# Nanobody design against acyl carrier protein

Target, acyl carrier protein (possibly a single domain): MLNERIKNALHVLNQEVNSIDKSTDRYKVMHEIKQELESINKGEWWYLQPEYQTRELNDVEKEIVKFITTRYCDTSENDVSANFNLTKLEVEEKFNFDWLDWLEMVMELEEKFNVEVDEKFENNETKLYELAEHIQNML

Starting nanobody (both chains numbered sequentially): EVQLVESGGGLVQTGDSLRLSCAASGSISPDTAMAWFRQAPGKQRELVARVSLGIHARYADFAKVRFTISRDTAKQTVYLQMSSLRPEDTAVYYCAVQADDTNYWGQGTQVTVSS

Computed backbone of the complex, before any changes:
């Protein structure tokens, strides 16, 4: 749903940007907006929000980052934290995880925080931030 | 649609070996990972071992030396060979697989290791 709205906005914005004189301030502003939407569409939106780039991770988010960086050594904590809008399926693709890696992560979080996570969070469409918020709200 | 049946559990003595089997019925991809988990009384379920495409196996730290996971893809069966068993290995052992974006679990087989 959100990705489709971003894609539609990008389509309209590309048409507008292509029709504007590149020397104008209007072009410059719209081009920057387009670039930001493209980054959000690729799952980089945490990276684009200045407040979020300096935001301290909460304890649940820190454990998620730790789990992923321990299992997938070709990534950094900043790369993981910038991708909390990715779905389970996208996380599996990006970090070379399979369904068991996600399940193990959930089980480690349950043990660490003494919570029970609803099975609906095993769906391929579950986003990292949704899992983190769910657990945080139970603390 | 998928049913998993574990077998091979039982009561054994410290130092003994035991081989668990888990047969899957229904359609599963030969590429999907299959795994053994265990749950001791009053403890959370934990991964023991997993195996995926290309027969690559991964183990929990406690299992690395003593346990071996293997898979017969044609029979849709996964095995866990357990050696040098200890009382702390006492648990119900569960097999797991994913098919059609759904996680399936067996009913479990009890392993009891006495002193």
């Amino acid at each position: 749903m959100l990705n489709e709205r971003i894609k539609n906005a990008l389509h309209v914005l590309n048409q507008e940007v292509n029709s504007i004189d590149k020397s104008t301030d209007r072009y410059k502003v719209m081009h920057e907006i387009k670039q930001e939407l493209e980054s959000i569409n690729k799952g980089e939106w945490w990276y684009l929000q200045p407040e979020y780039q300096t935001r301290e991770l909460n304890d649940v988010e820190k454990e998620i980052v730790k789990f992923i960086t321990t299992r997938y050594c070709d990534t950094s904590e900043n790369d993981v934290s910038a991708n909390f809008n990715l779905t389970k399926l996208e996380v599996e693709e990006k970090f070379n995880f399979d369904w068991l890696d996600w399940l193990e992560m959930v089980m480690e979080l349950e043990e660490k925080f003494n919570v029970e996570v609803d099975e609906k969070f095993e769906n391929n469409e579950t986003k990292l931030y949704e899992l983190a918020e769910h657990i945080q709200n139970m603390l | 649609e998928v049913q998993l049946v574990e077998s091979g559990g039982g009561l054994v003595q410290t130092g003994d070996s035991l081989r668990l089997s888990c047969a899957a019925s229904g359609s599963i991809s030969p590429d999907t990972a299959m795994a053994w988990f265990r749950q001791a009384p009053g403890k959370q379920r934990e991964l023991v071992a997993r195996v995926s495409l290309g027969i690559h196996a991964r183990y929990a730290d406690f299992a690395k030396v003593r346990f071996t996971i293997s898979r017969d893809t044609a029979k849709q069966t996964v095995y866990l060979q357990m050696s040098s068993l200890r009382p702390e290995d006492t648990a119900v052992y569960y097999c797991a697989v994913q098919a059609d974006d759904t996680n399936y679990w067996g009913q479990g087989t009890q392993v009891t290791v006495s002193s």

Nothing was tested in the lab; all structures and effects on binding are model predictions.

## Mutant 1

Swapping Arg50→Leu, Arg58→Pro and Gln98→Asp in the nanobody made predicted affinity far lower, and no reliable complex emerged. In the starting template, CDR2's Arg50 formed salt bridges with target Asp98, Asp101 and Glu104, and Arg58 also paired with that Asp101. Removing both positive charges and adding a negative one probably suited this acidic surface poorly.

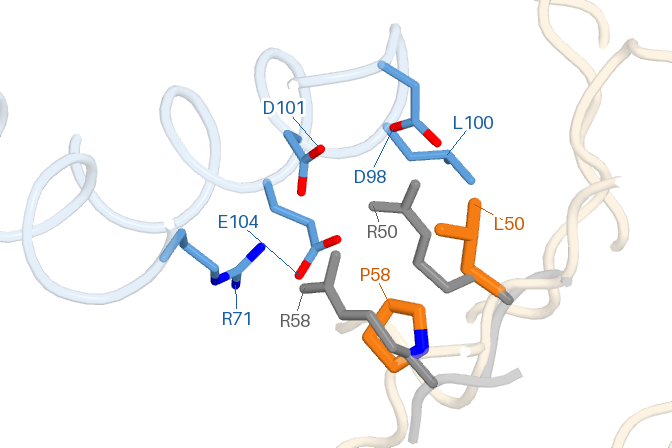
Arg50→Leu and Arg58→Pro overlaid on the template's pose near target Asp98, Asp101 and Glu104 (old side chains gray, new orange, target blue). Here and below, any dashes link polar atoms that lie close in one sampled model; the discussion ignores those that don't recur across predictions.

## Mutant 2

Ala33→Asn, Ala96→Met and Gln98→Trp were computed to be strongly unfavorable. In the template, CDR1's Ala33 made a backbone hydrogen bond to target Trp99, which CDR3's Gln98 rested against and Ala96 grazed. Three larger side chains may have crowded that ring, though the mutant's placement was uncertain.

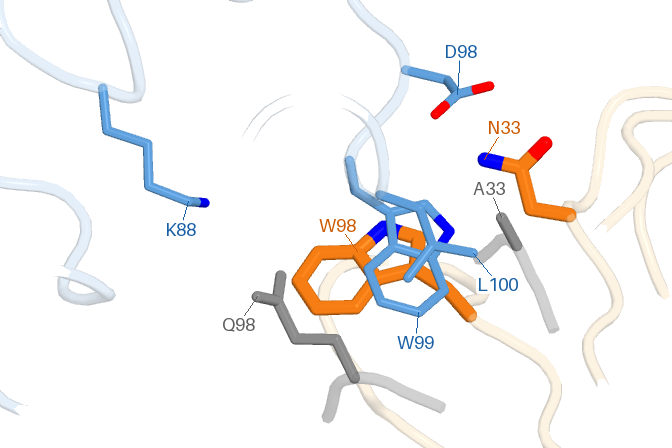
Ala33→Asn and Gln98→Trp with target Asp98, Trp99 and Leu100.

## Mutant 3

With Val97→Leu and Asn103→Val in CDR3, the nanobody was predicted to bind worse. Asn103 had lain against target Trp99, while Val97 only brushed it. The mutant could not be placed reliably, so contacts did not explain the loss.

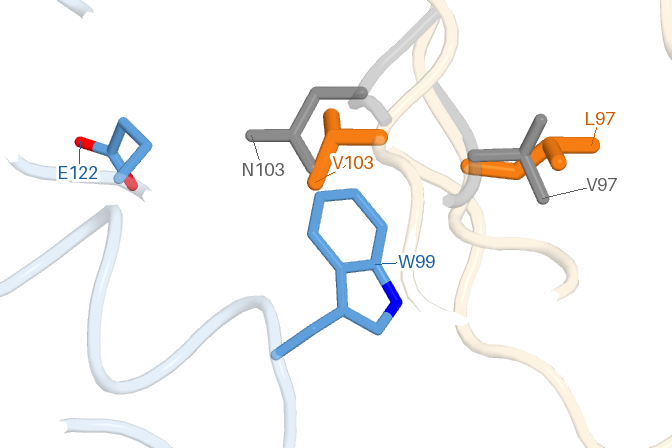
Val97→Leu and Asn103→Val beside target Trp99 and Glu122.

## Mutant 4

Predicted affinity was lower after Arg50→Lys and Val97→Phe, and the binding mode became uncertain. Lysine kept the charge but lacked arginine's broad guanidinium group, which may be needed to bridge three target carboxylates. The bulky Phe97 could equally have been responsible.

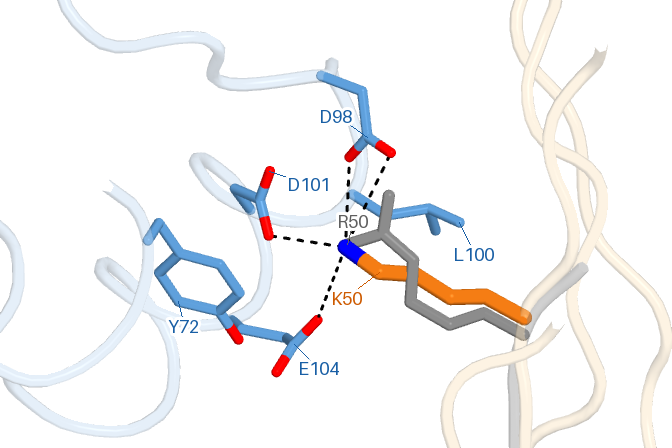
Arg50→Lys among target Asp98, Asp101 and Glu104.

## Mutant 5

The modelled interface deteriorated sharply with Thr32→Asn, Arg58→Phe and Asp101→Arg, leaving no dependable pose. Thr32 had hardly reached target Trp99, but Arg58 had supplied a salt bridge, and the nanobody's Asp101, in CDR3, had hydrogen-bonded to target Asn124. Disturbing both polar contacts may have been too much.

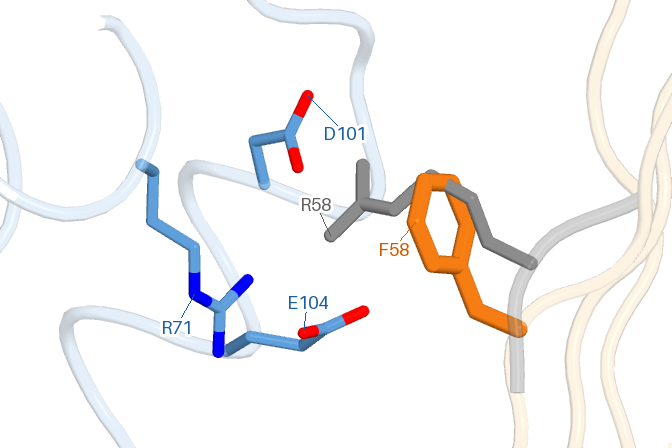
Arg58→Phe near target Arg71, Asp101 and Glu104.

## Mutant 6

Ala35→Pro with Asn103→Phe was predicted to bind far worse, without a settled pose. Ala35 had touched target Leu100, and Asn103 target Trp99. Proline, lacking a backbone NH, may have disrupted the strand at the end of CDR1, or phenylalanine may not have fitted.

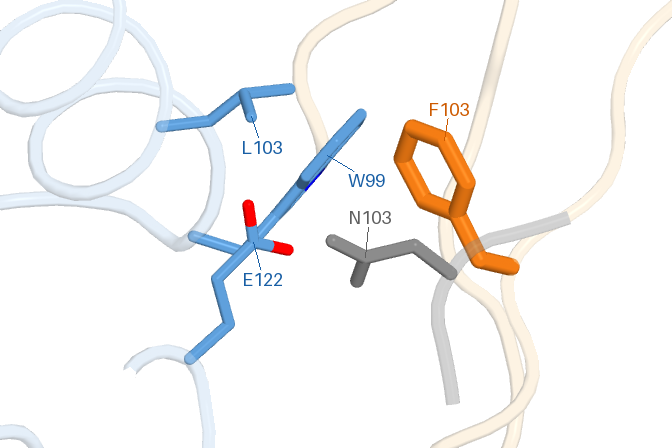
Asn103→Phe with target Trp99, Leu103 and Glu122.

## Mutant 7

Thr32→Val, Ala33→Lys and Arg58→Ile were computed to be unfavorable. Lysine replaced a methyl group lying against target Leu100, and isoleucine could not keep the salt bridge to target Asp101. No trustworthy complex was available to show which mattered.

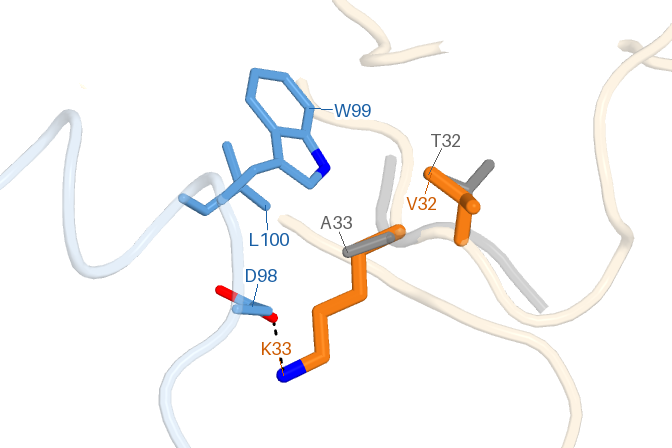
Thr32→Val and Ala33→Lys beside target Asp98, Trp99 and Leu100.

## Mutant 8

Predicted affinity was much lower with Ala33→Trp and Val97→Gly. Both positions had bordered target Trp99, and the mutant found no clear orientation. The indole may have fitted poorly, or glycine may have loosened the base of CDR3.

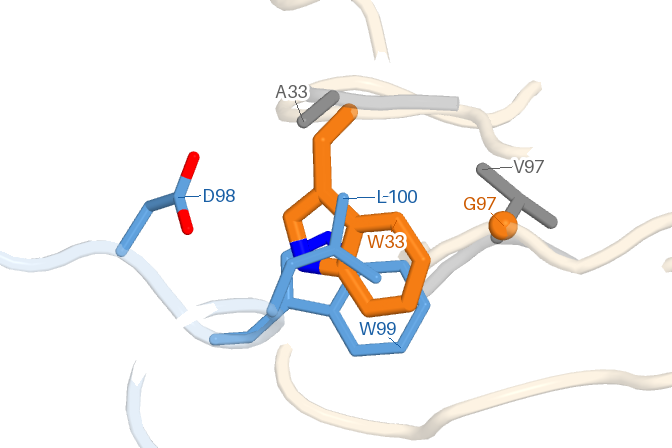
Ala33→Trp and Val97→Gly overlaid on the template's pose at target Trp99 and Leu100.

## Mutant 9

The mutant carrying Ala33→Tyr and Arg58→Val was predicted to bind worse. Tyr33 kept the backbone hydrogen bond to target Trp99 and the contact with Leu100, and also reached Asp98, so a ring could be accommodated here. Val58 lost the salt bridge to target Asp101, but neither swap's cost was isolated.

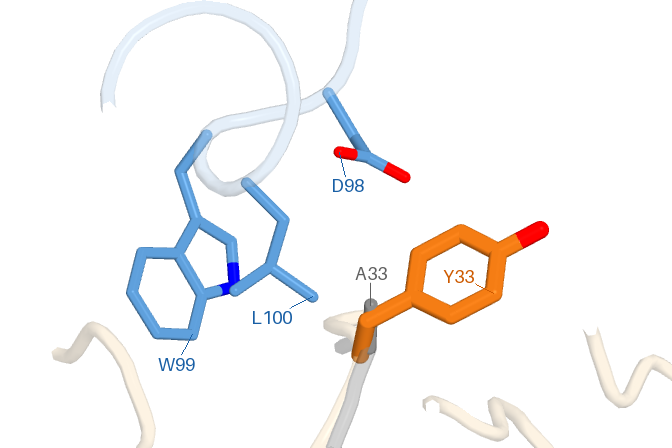
Ala33→Tyr with target Asp98, Trp99 and Leu100.

## Mutant 10

Ala33→Phe and Val97→Pro made the modelled interface deteriorate greatly, with no credible pose. Since the similar Tyr33 had still docked against target Leu100, ring size alone seemed an unlikely cause. Proline may have distorted CDR3 beside target Trp99.

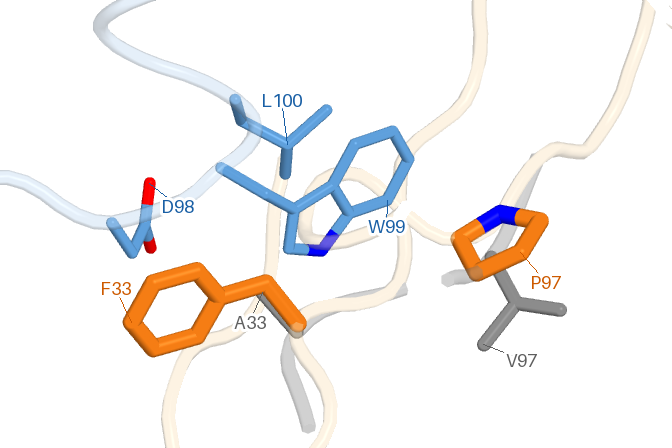
Ala33→Phe and Val97→Pro overlaid on the template's pose near target Asp98 and Trp99.

## Mutant 11

With Ala33→Ser and Asp101→Asn, predicted affinity was higher. Ser33 retained alanine's contacts and added a hydrogen bond to target Asp98. Asn101 kept its hold on target Asn124 and gained a hydrogen bond to that residue's backbone, plausibly because an amide can donate where a carboxylate cannot. Either swap may have helped, and both entered the template.

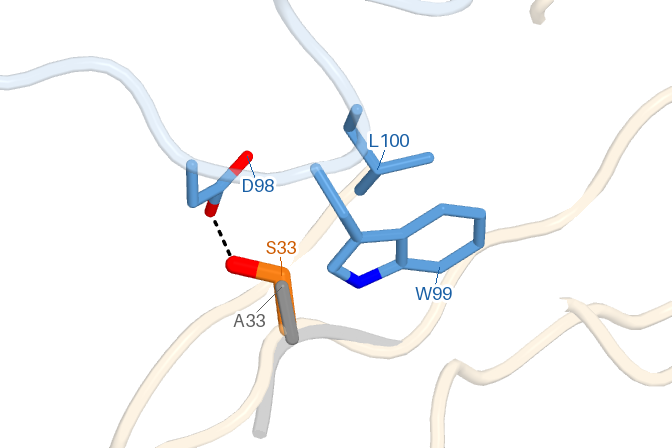
Ala33→Ser next to target Asp98, Trp99 and Leu100.

## Mutant 12

The modelled interface improved with Val97→Ser and Gln98→Arg. Like valine, Ser97 only skimmed target Trp99. Arg98 lay against that ring as glutamine had, while adding hydrogen bonds to the target's Glu122 backbone and Asn124. These probably outweighed any repulsion from nearby target Lys88. This mutant became the template.

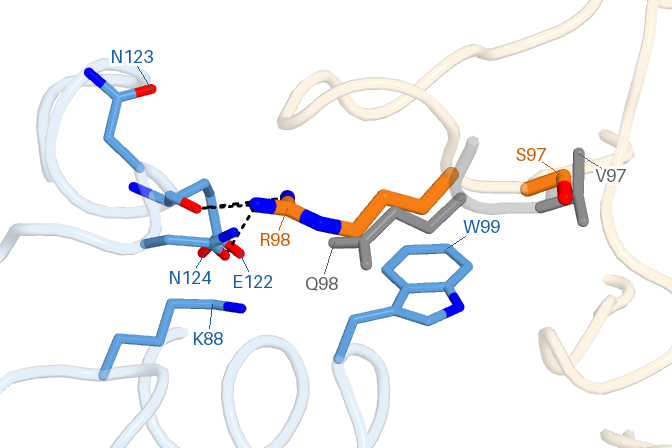
Gln98→Arg and Val97→Ser with target Lys88, Trp99, Glu122 and Asn124.

## Mutant 13

His56→Ile, Arg58→Glu and Ser97→Val left predicted affinity essentially unchanged. CDR2 position 56 made no lasting contact either way, position 97 remained marginal, and Ser33 lost touch with target Leu100. Glu58 gave up the salt bridge to target Asp101 but also removed a positive charge near target Arg71, perhaps an even trade. The template was retained.

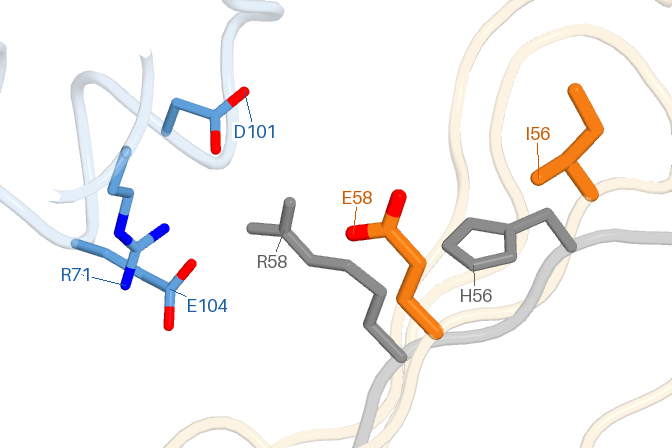
Arg58→Glu and His56→Ile with target Arg71, Asp101 and Glu104.

## Mutant 14

Thr32→Ile, Gly54→Asp and Ile55→Leu were computed to be favorable. Ile32 settled against target Trp99, which threonine had scarcely reached, and Asn101 picked up contact with target Asn123. Positions 54 and 55 in CDR2 had no steady target contact before or after, making better hydrophobic packing a likely but unproven explanation. All three swaps joined the template.

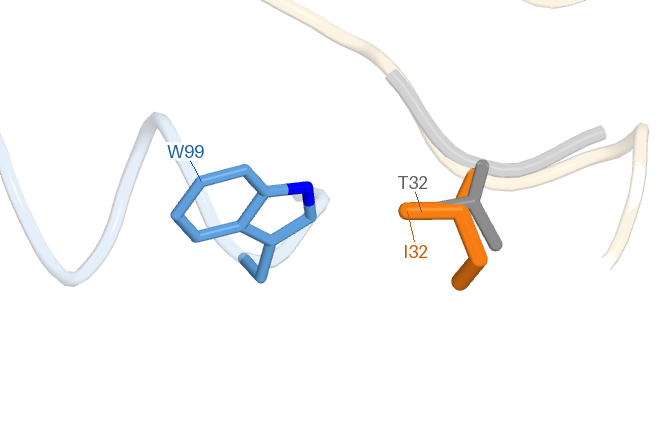
Thr32→Ile beside target Trp99.

## Mutant 15

After Arg50→Met, Ser97→Asp and Asn103→Leu, the nanobody was predicted to bind much worse and had no well-defined pose. Methionine could not form Arg50's three salt bridges, nor leucine the hydrogen bond that Asn103 now made to target Glu122. Asp97 also added negative charge near an acidic surface.

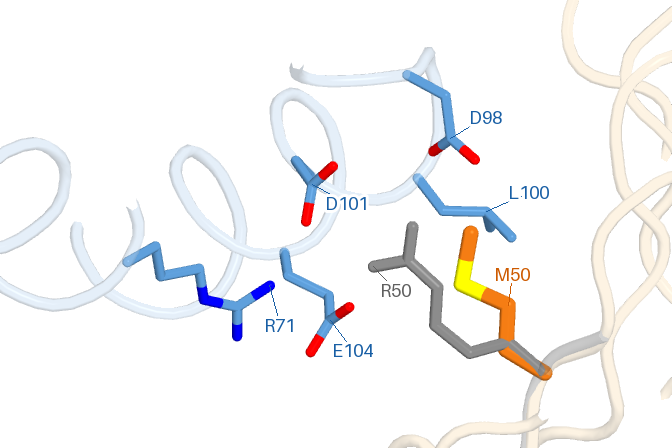
Arg50→Met overlaid on the template's pose near target Asp98, Asp101 and Glu104.

## Mutant 16

Ile32→Tyr and Asn101→Ser were computed to be highly unfavorable. Tyr32 still met target Trp99, but Ser101 only grazed target Asn124, whereas asparagine had hydrogen-bonded to both Asn124 and Glu125. Ser33 gained a backbone hydrogen bond to target Asp98, yet Arg50 lost its salt bridge there, and Arg98 and Asn103 lost their bonds to target Glu122. Serine may have been too short to anchor CDR3.

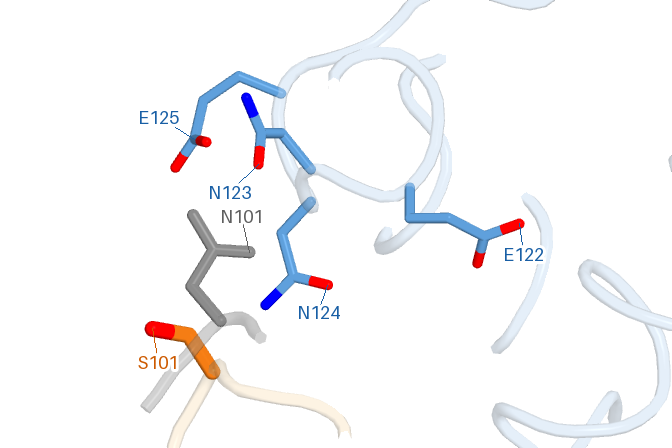
Asn101→Ser with target Glu122, Asn123, Asn124 and Glu125.

## Mutant 17

Predicted affinity was lower for Ala96→Thr with Asn101→Arg. Thr96 made fuller contact with target Trp99, while framework Phe37 lost target Leu100. Arg101 traded asparagine's hydrogen bonds and packing along the target's Asn123–Glu125 loop for a salt bridge with Glu125, apparently a poor exchange.

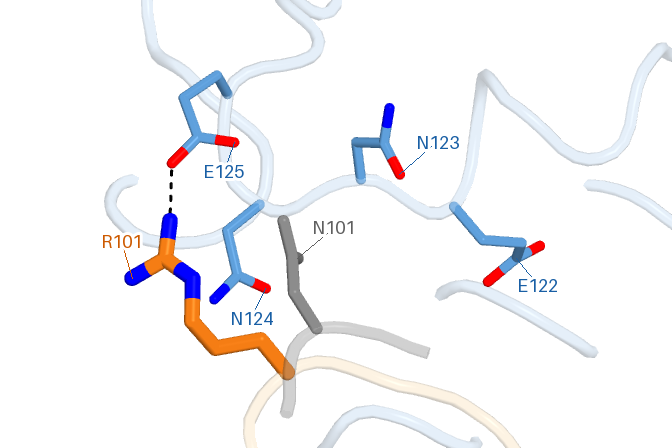
Asn101→Arg near target Asn123, Asn124 and Glu125.

## Mutant 18

The modelled interface deteriorated severely with Ala96→Trp and Arg98→Lys, and the pose was unresolved. Tryptophan may have crowded target Trp99, which alanine had just brushed. Lysine may also have failed to reproduce arginine's hydrogen bonds to the target's Glu122 backbone and Asn124.

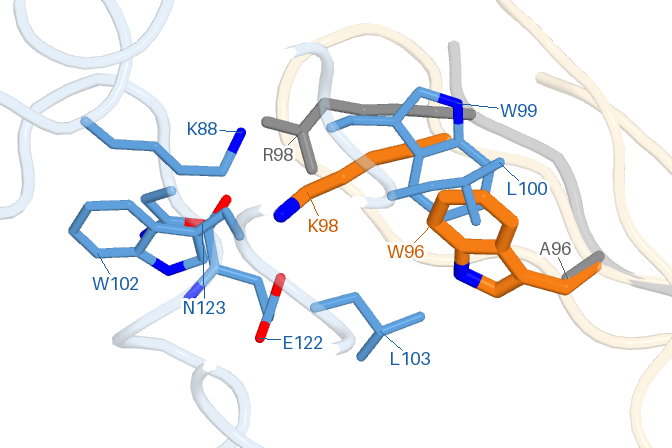
Ala96→Trp and Arg98→Lys overlaid on the template's pose near target Trp99 and Glu122.

## Final design

Mutant 14 was the best overall, predicted to bind far better than the starting nanobody through a confidently modelled interface. It carried Thr32→Ile, Ala33→Ser, Gly54→Asp, Ile55→Leu, Val97→Ser, Gln98→Arg and Asp101→Asn.

Final sequence: EVQLVESGGGLVQTGDSLRLSCAASGSISPDISMAWFRQAPGKQRELVARVSLDLHARYADFAKVRFTISRDTAKQTVYLQMSSLRPEDTAVYYCASRADNTNYWGQGTQVTVSS

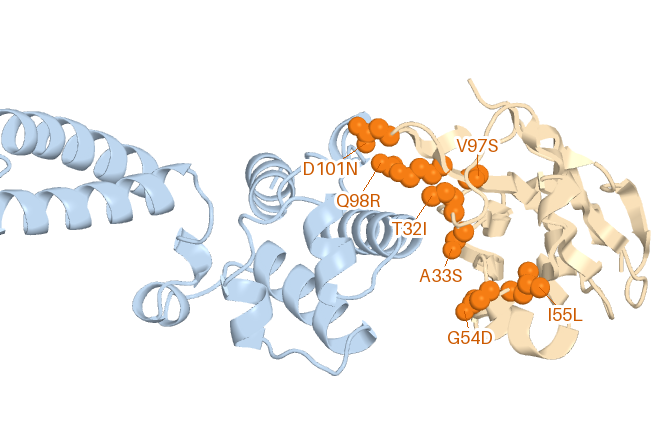
The final complex, with the target pale blue, the nanobody pale orange and side chains differing from the start as orange spheres.

## What the predictions favor

The predictions favored covering the target's helical, hydrophobic patch of Trp99, Leu100, Leu103 and Met107. Nanobody Ile32, Arg98 and Asn103 surrounded Trp99, while Ala35 and framework Phe37, Arg45 and Trp105 covered the rest. The framework residues were never varied.

Around that patch, they favored arginine at nanobody position 50 for the target's acidic cluster and a small hydroxyl at 33 for target Asp98. In CDR3, hydrogen-bonding side chains suited the target's Glu122–Glu125 stretch: arginine at 98 and asparagine at 101 and 103. Arg58 appeared more dispensable.

Swaps to avoid included prolines, bulky residues at 96, and replacements of Arg50, Asn101 or Asn103. Each was tried only alongside other swaps, so these warnings remain inferences.